The target is a DUF5666 domain-containing protein from Candidatus Kaiserbacteria.

Target sequence: MREIHIANNGLMLLRGATVVSNSFGVIRVSMKWGFADFTWQIHTAPGTKFFTSKGEKETVEDIAAGDTVTVTGMLTGNGEEPTIVAEFVSEK

Starting nanobody, numbered sequentially along the chain: QVQLQESGGGLVQAGGSLRLSCAASGYYNSLSLMGWYRQAPGKEREFVAAIFDFGITSYADSVKGRFTISRDNAKNTVYLQMNSLKPEDTAVYYCAATESPSDEYDYWGQGTQVTVSS

Structure prediction before any mutation:
Amino acid sequence: MREIHIANNGLMLLRGATVVSNSFGVIRVSMKWGFADFTWQIHTAPGTKFFTSKGEKETVEDIAAGDTVTVTGMLTGNGEEPTIVAEFVSEK
Amino acid sequence: QVQLQESGGGLVQAGGSLRLSCAASGYYNSLSLMGWYRQAPGKEREFVAAIFDFGITSYADSVKGRFTISRDNAKNTVYLQMNSLKPEDTAVYYCAATESPSDEYDYWGQGTQVTVSS
């Protein structure tokens, strides 16, 4: 199930995004809506938490292309490939 | 209910430009995603471009670099700037919108004809 929520302050939830790449902790994800393909850069901070699908802690290096993730964090920027500064990244 | 009204269509020579507008009216909380679709005679409706209220965009490959989507959130109006038009861009252009992002749009306009002559 795909889901996008944006709060007034820019806090964003992306549920069901597909990881396109993870180059040294700069993660790109995509999500499709009626053939529209939206992409985002996921930037991490020291406090960013990563979880498996079972809720177990993991690290940014465990996120691989093709994975389905849920991302929560602050949206920064707009346009075709904006940035989310992630608070949480959870695998499916 | 929300009503979507497209405008700005017409006849234009290849290489020319047009700007489409789509204004939303009626009662709604917000329109989070707005977009443009088109349908040529005998073809299926196809995606052109979409934009979230926070300015995140997507384009079909066939229009990237030529078309630009934008919106004015205060007016709940979405625009499609179409440059370097080709005969294959000829279609009825439909505006679509949703209050809540999902797999389907809640509202569709009636369409505006764009005809590009060679």

All structures and binding effects here are predictions from computer models, not measurements.

## F52I and I56F

In the binder's CDR2, Phe52 rests against target Ile4 and Phe38, and Ile56 against target Phe38, Trp40 and Pro82. Which way do F52I and I56F shift affinity?

Downward, the prediction says. No reliable binding pose emerges, so contacts can't explain why.

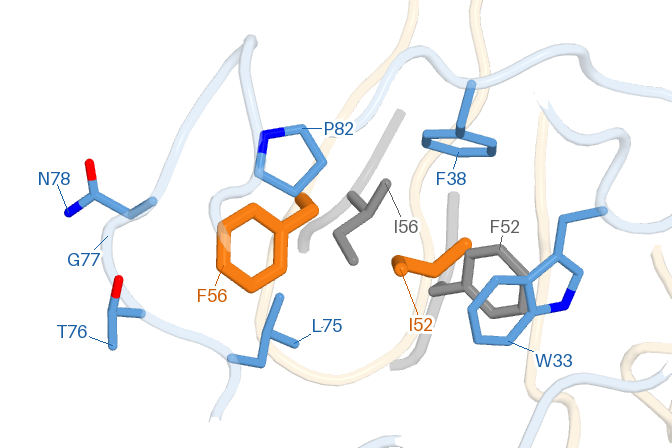
I56F and F52I near target Trp33, Phe38 and Pro82, with old side chains gray, new ones orange and target residues blue. Only one of the repeated predictions is pictured each time, with dashes for its possible hydrogen bonds; the text counts only contacts that most of the models share.

## I56F and S58T

Binder Ser58 hydrogen-bonds to the target's Asp37 backbone and touches its Phe38. Is S58T, paired with I56F, a favorable change?

No, it is predicted to be unfavorable. Again the model can't place the binder with confidence, and neither swap can be singled out.

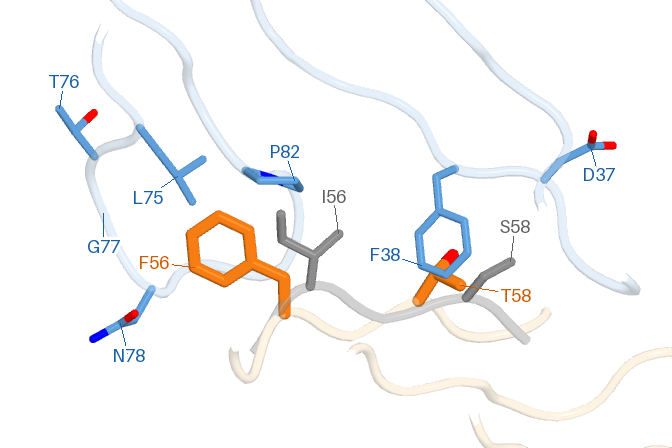
I56F and S58T near target Asp37, Phe38 and Pro82.

## F52Y and Y59D

F52Y adds a hydroxyl to the ring beside target Ile4 and Phe38, while Y59D replaces a tyrosine lying against target Glu80. Would this design bind less well than the start?

Yes, in the model. The pose is uncertain, though an acid near Glu80 could be repelled.

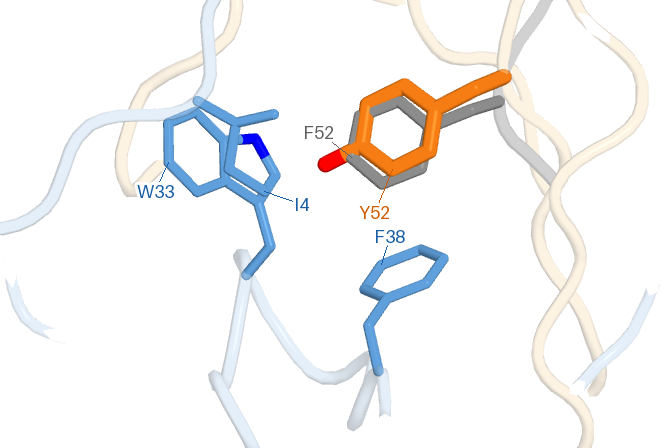
F52Y near target Ile4, Trp33 and Phe38.

## F52L and I56F

Both original side chains contact target Phe38. Where do F52L and I56F take affinity?

Predicted affinity rises, and this becomes the working design. Leu52 meets target Trp33 and Phe38, while Phe56 spreads across Ile6, Met12, Phe38, Trp40, Leu75, Asn78 and Pro82, a largely greasy patch suited to a ring. Only leucine versus isoleucine at 52 separates this from the first design, so shape matters there, perhaps because isoleucine branches close to the backbone.

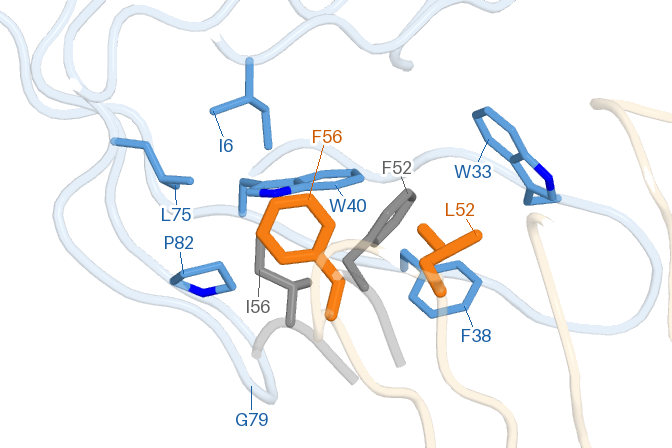
I56F and F52L among target Ile6, Trp33, Phe38, Trp40 and Leu75.

## L52N and F54L

Binder Leu52 sits against target Trp33 and Phe38, and binder Phe54 against target Ile4 and Ile6. Do L52N and F54L help?

They are predicted to be about neutral, and aren't kept. Asn52 retains only Trp33, and Leu54 touches Ile6 and Trp33. New contacts elsewhere with target Gly34 and Ile4 may offset the losses.

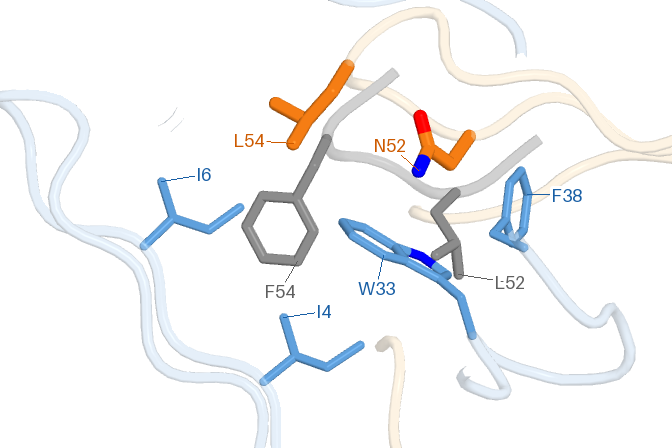
F54L and L52N near target Ile4, Ile6, Trp33 and Phe38.

## G55A and Y59D

Binder Gly55 forms a backbone hydrogen bond with target Gly79, and Tyr59 grazes target Glu80. Would G55A with Y59D weaken binding?

Yes, weaker binding is expected. Ala55 keeps the bond, but Asp59 puts a negative charge near Glu80, and binder Phe54 loses target Ile4 and Ile6. Repulsion is a plausible cause, since both designs with Y59D fare worse.

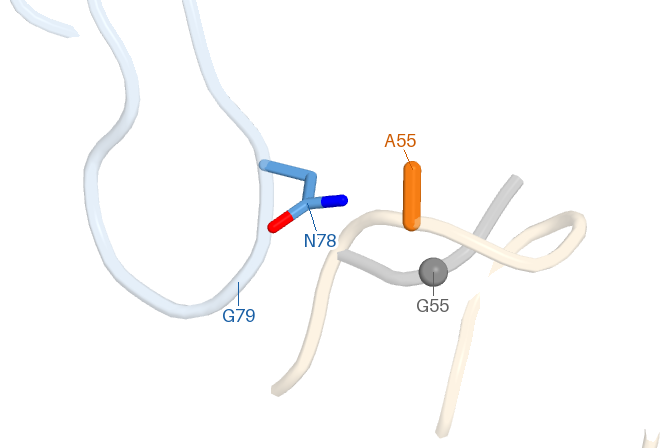
G55A beside target Asn78 and Gly79.

## L52V and Y105L

Binder Leu52 contacts target Trp33 and Phe38, while Tyr105 in CDR3 lies on target Gly34 and Phe35. How does affinity move with L52V and Y105L?

It likely drops. Val52 keeps both partners, but Leu105 hardly reaches either of its own. The lost ring may matter, as may valine's isoleucine-like branching.

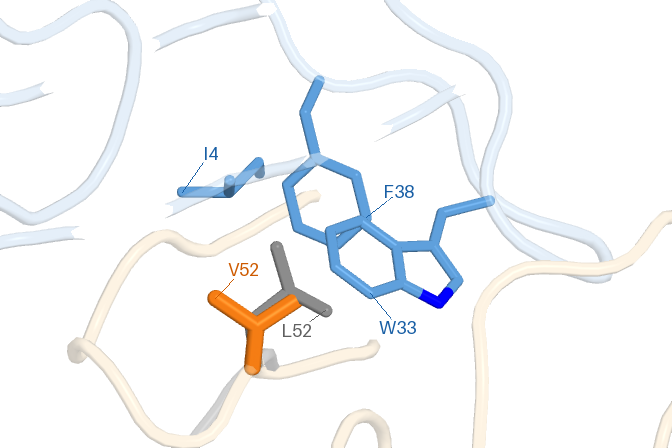
L52V near target Ile4, Trp33 and Phe38.

## F56L and S102A

Binder Phe56 covers the greasy patch, and Ser102 shares a backbone hydrogen bond with target Gly34. Are F56L and S102A favorable?

The prediction says no. Leu56 reaches only target Phe38, Trp40 and Pro82, and Ala102 has no lasting contact. Binder Gly55 and Thr57 also lose their hydrogen bonds to the target's Gly79–Glu80 loop, suggesting that the ring helps seat CDR2.

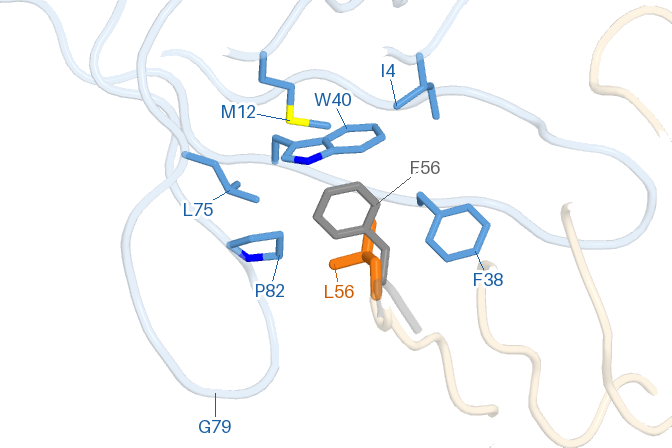
F56L among target Met12, Phe38, Trp40, Leu75 and Pro82.

## S102N and D106T

In CDR3, Ser102 bonds to target Gly34, while Asp106 has no steady partner. Would S102N with D106T bind less well than the working design?

No, it is predicted to bind better, and both swaps carry forward. Asn102 hydrogen-bonds to the target's Ile4 backbone, and Thr106 packs against its Phe35. Asparagine's longer reach and an uncharged neighbor for that ring could both contribute.

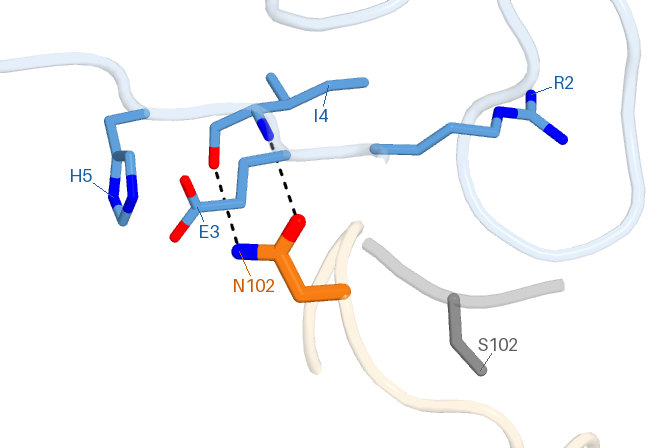
S102N near target Arg2, Glu3, Ile4 and His5, with the old binder laid onto the new pose.

## G35L and S58F

Gly35 in CDR1 brushes target Phe35, and binder Ser58 contacts target Asp37 and Phe38. Which way do G35L and S58F push affinity?

Sharply downward, by the prediction. No trustworthy pose appears; crowding by two much larger side chains is one possibility.

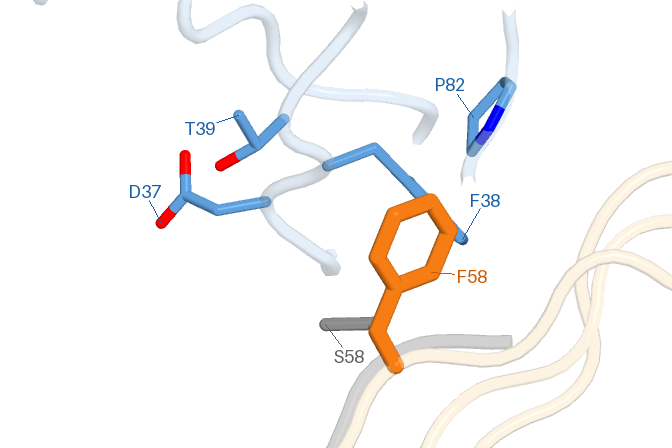
S58F near target Asp37, Phe38 and Pro82, with the variant laid onto the earlier design's pose.

## D53Y and S58T

Binder Asp53 makes no regular contact, and Ser58 still meets target Asp37 and Phe38. Is D53Y with S58T a good trade?

Yes, it is modelled as favorable and becomes the working design. Tyr53 lies against target Trp33, while Thr58 keeps Phe38 but drops the Asp37 hydrogen bond. The new aromatic contact may help, though S58T's earlier showing with I56F cautions that partners and background matter.

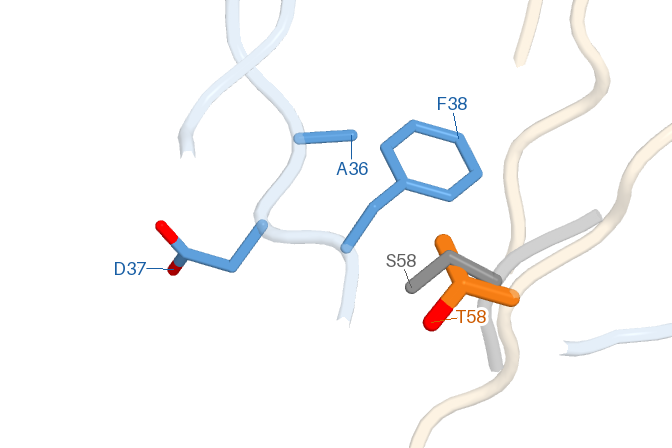
S58T beside target Ala36, Asp37 and Phe38.

## L33I and A50V

Leu33 in CDR1 touches target Trp33 through Ala36, plus Phe38, and Ala50 in CDR2 touches target Phe35. Would L33I and A50V cost affinity?

Yes, the predicted loss is large. Ile33 gives up Gly34 and Ala36. Val50 adds Ala36 and Phe38, but binder framework Phe47 loses Phe35 and Ala36. This snug region may have little room for branching near the backbone.

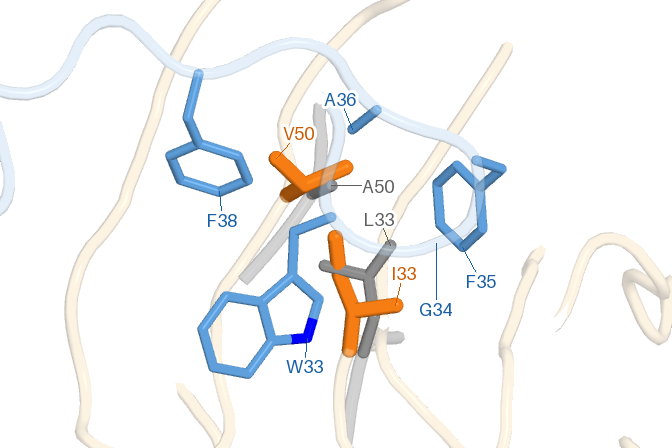
L33I and A50V against target Trp33, Gly34, Phe35, Ala36 and Phe38.

## A97Y and P101Y

In CDR3, Ala97 skims target Phe35, while Pro101 contacts target Ile4 and Trp33 and bonds to Gly34 through its backbone. What do A97Y and P101Y do to affinity?

It is expected to fall steeply. Tyr97 gains nothing. Tyr101 adds target Arg2 and Glu3, but binder Ser32 and Tyr53 lose target Trp33. The extra bulk may disturb packing around that tryptophan.

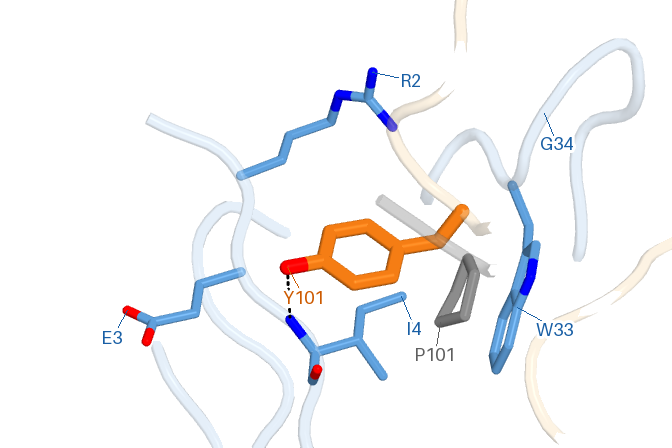
P101Y near target Arg2, Glu3, Ile4, Trp33 and Gly34.

## Y53I and Y59F

Binder Tyr53 leans on target Trp33, and Tyr59 only just reaches target Glu80. Are Y53I and Y59F favorable?

They come out neutral in the prediction, so the working design stays. Neither new residue holds a contact, but binder Phe54 regains target Ile6. The ring at 53 therefore looks replaceable.

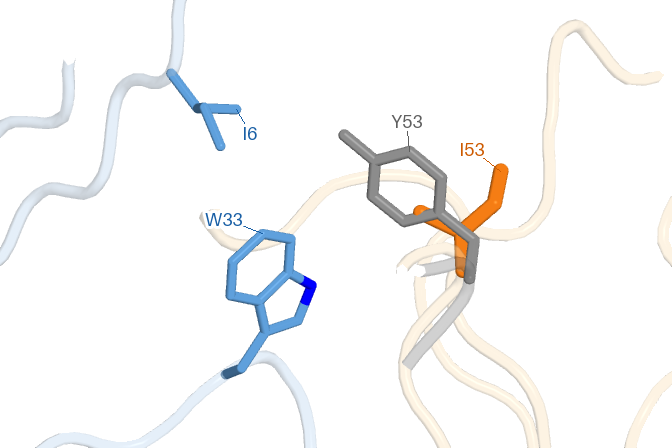
Y53I near target Ile6 and Trp33.

## F56L and T58G

Binder Phe56 now lies along the target's loop from Gly77 to Pro82, and Thr58 against its Phe38. Would F56L with T58G bind less well?

Yes, the model predicts far weaker binding. There is no dependable pose to inspect, though both swaps remove packing surface.

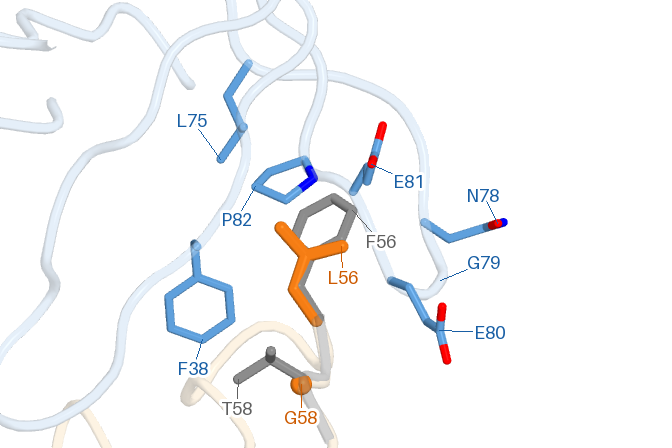
F56L and T58G near target Phe38, Asn78, Gly79 and Pro82, with the variant laid onto the earlier design's pose.

## G35L and F56L

Binder Gly35 lightly touches target Phe35, and Phe56 follows that same target loop. Where do G35L and F56L send affinity?

Far downward, in the prediction. The pose shifts: Leu35 only grazes target Ala36, Leu56 contacts Phe38, Trp40 and Pro82, and binder Leu33 loses target Gly34 and Phe35. Every design with either swap fares worse, although neither is tested alone.

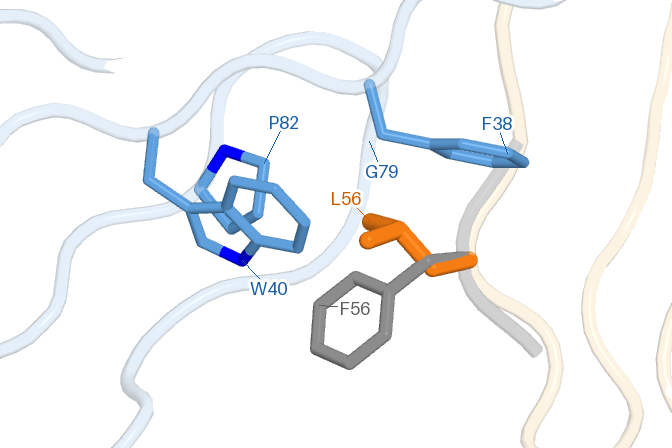
F56L near target Phe38, Trp40, Gly79 and Pro82, with the old binder laid onto the new pose.

## What this target wants

The best design carries F52L, D53Y, I56F, S58T, S102N and D106T. It is predicted to bind far better than the start, with moderate confidence in its interface.

Final sequence: QVQLQESGGGLVQAGGSLRLSCAASGYYNSLSLMGWYRQAPGKEREFVAAILYFGFTTYADSVKGRFTISRDNAKNTVYLQMNSLKPEDTAVYYCAATESPNDEYTYWGQGTQVTVSS

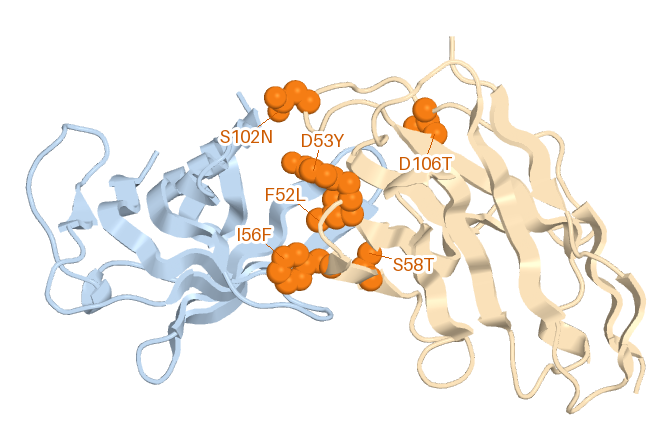
The final complex, with the target pale blue, the binder pale orange and side chains that differ from the start as orange spheres.

The predictions favor close, mostly hydrophobic packing around the target's Trp33, Phe35 and Phe38. On the binder, that means leucine at 33, framework Phe47, small residues at 35 and 50, and compact, uncharged threonines at 58 and 106. Leucine at 52 pairs well with phenylalanine at 56, which lies along the target's Gly77–Pro82 loop. Positions 53 and 54 seem more forgiving. Hydrogen bonds to the target's backbone complete the fit: binder Thr57 to Gly79, Pro101 to Gly34, and Asn102 to Ile4.

Because swaps come in pairs, the warnings are inferences. The predictions disfavor added bulk at binder positions 35, 50, 97 and 101, isoleucine at 33, isoleucine or valine at 52, losing the ring at 56, and an acid at 59 beside target Glu80.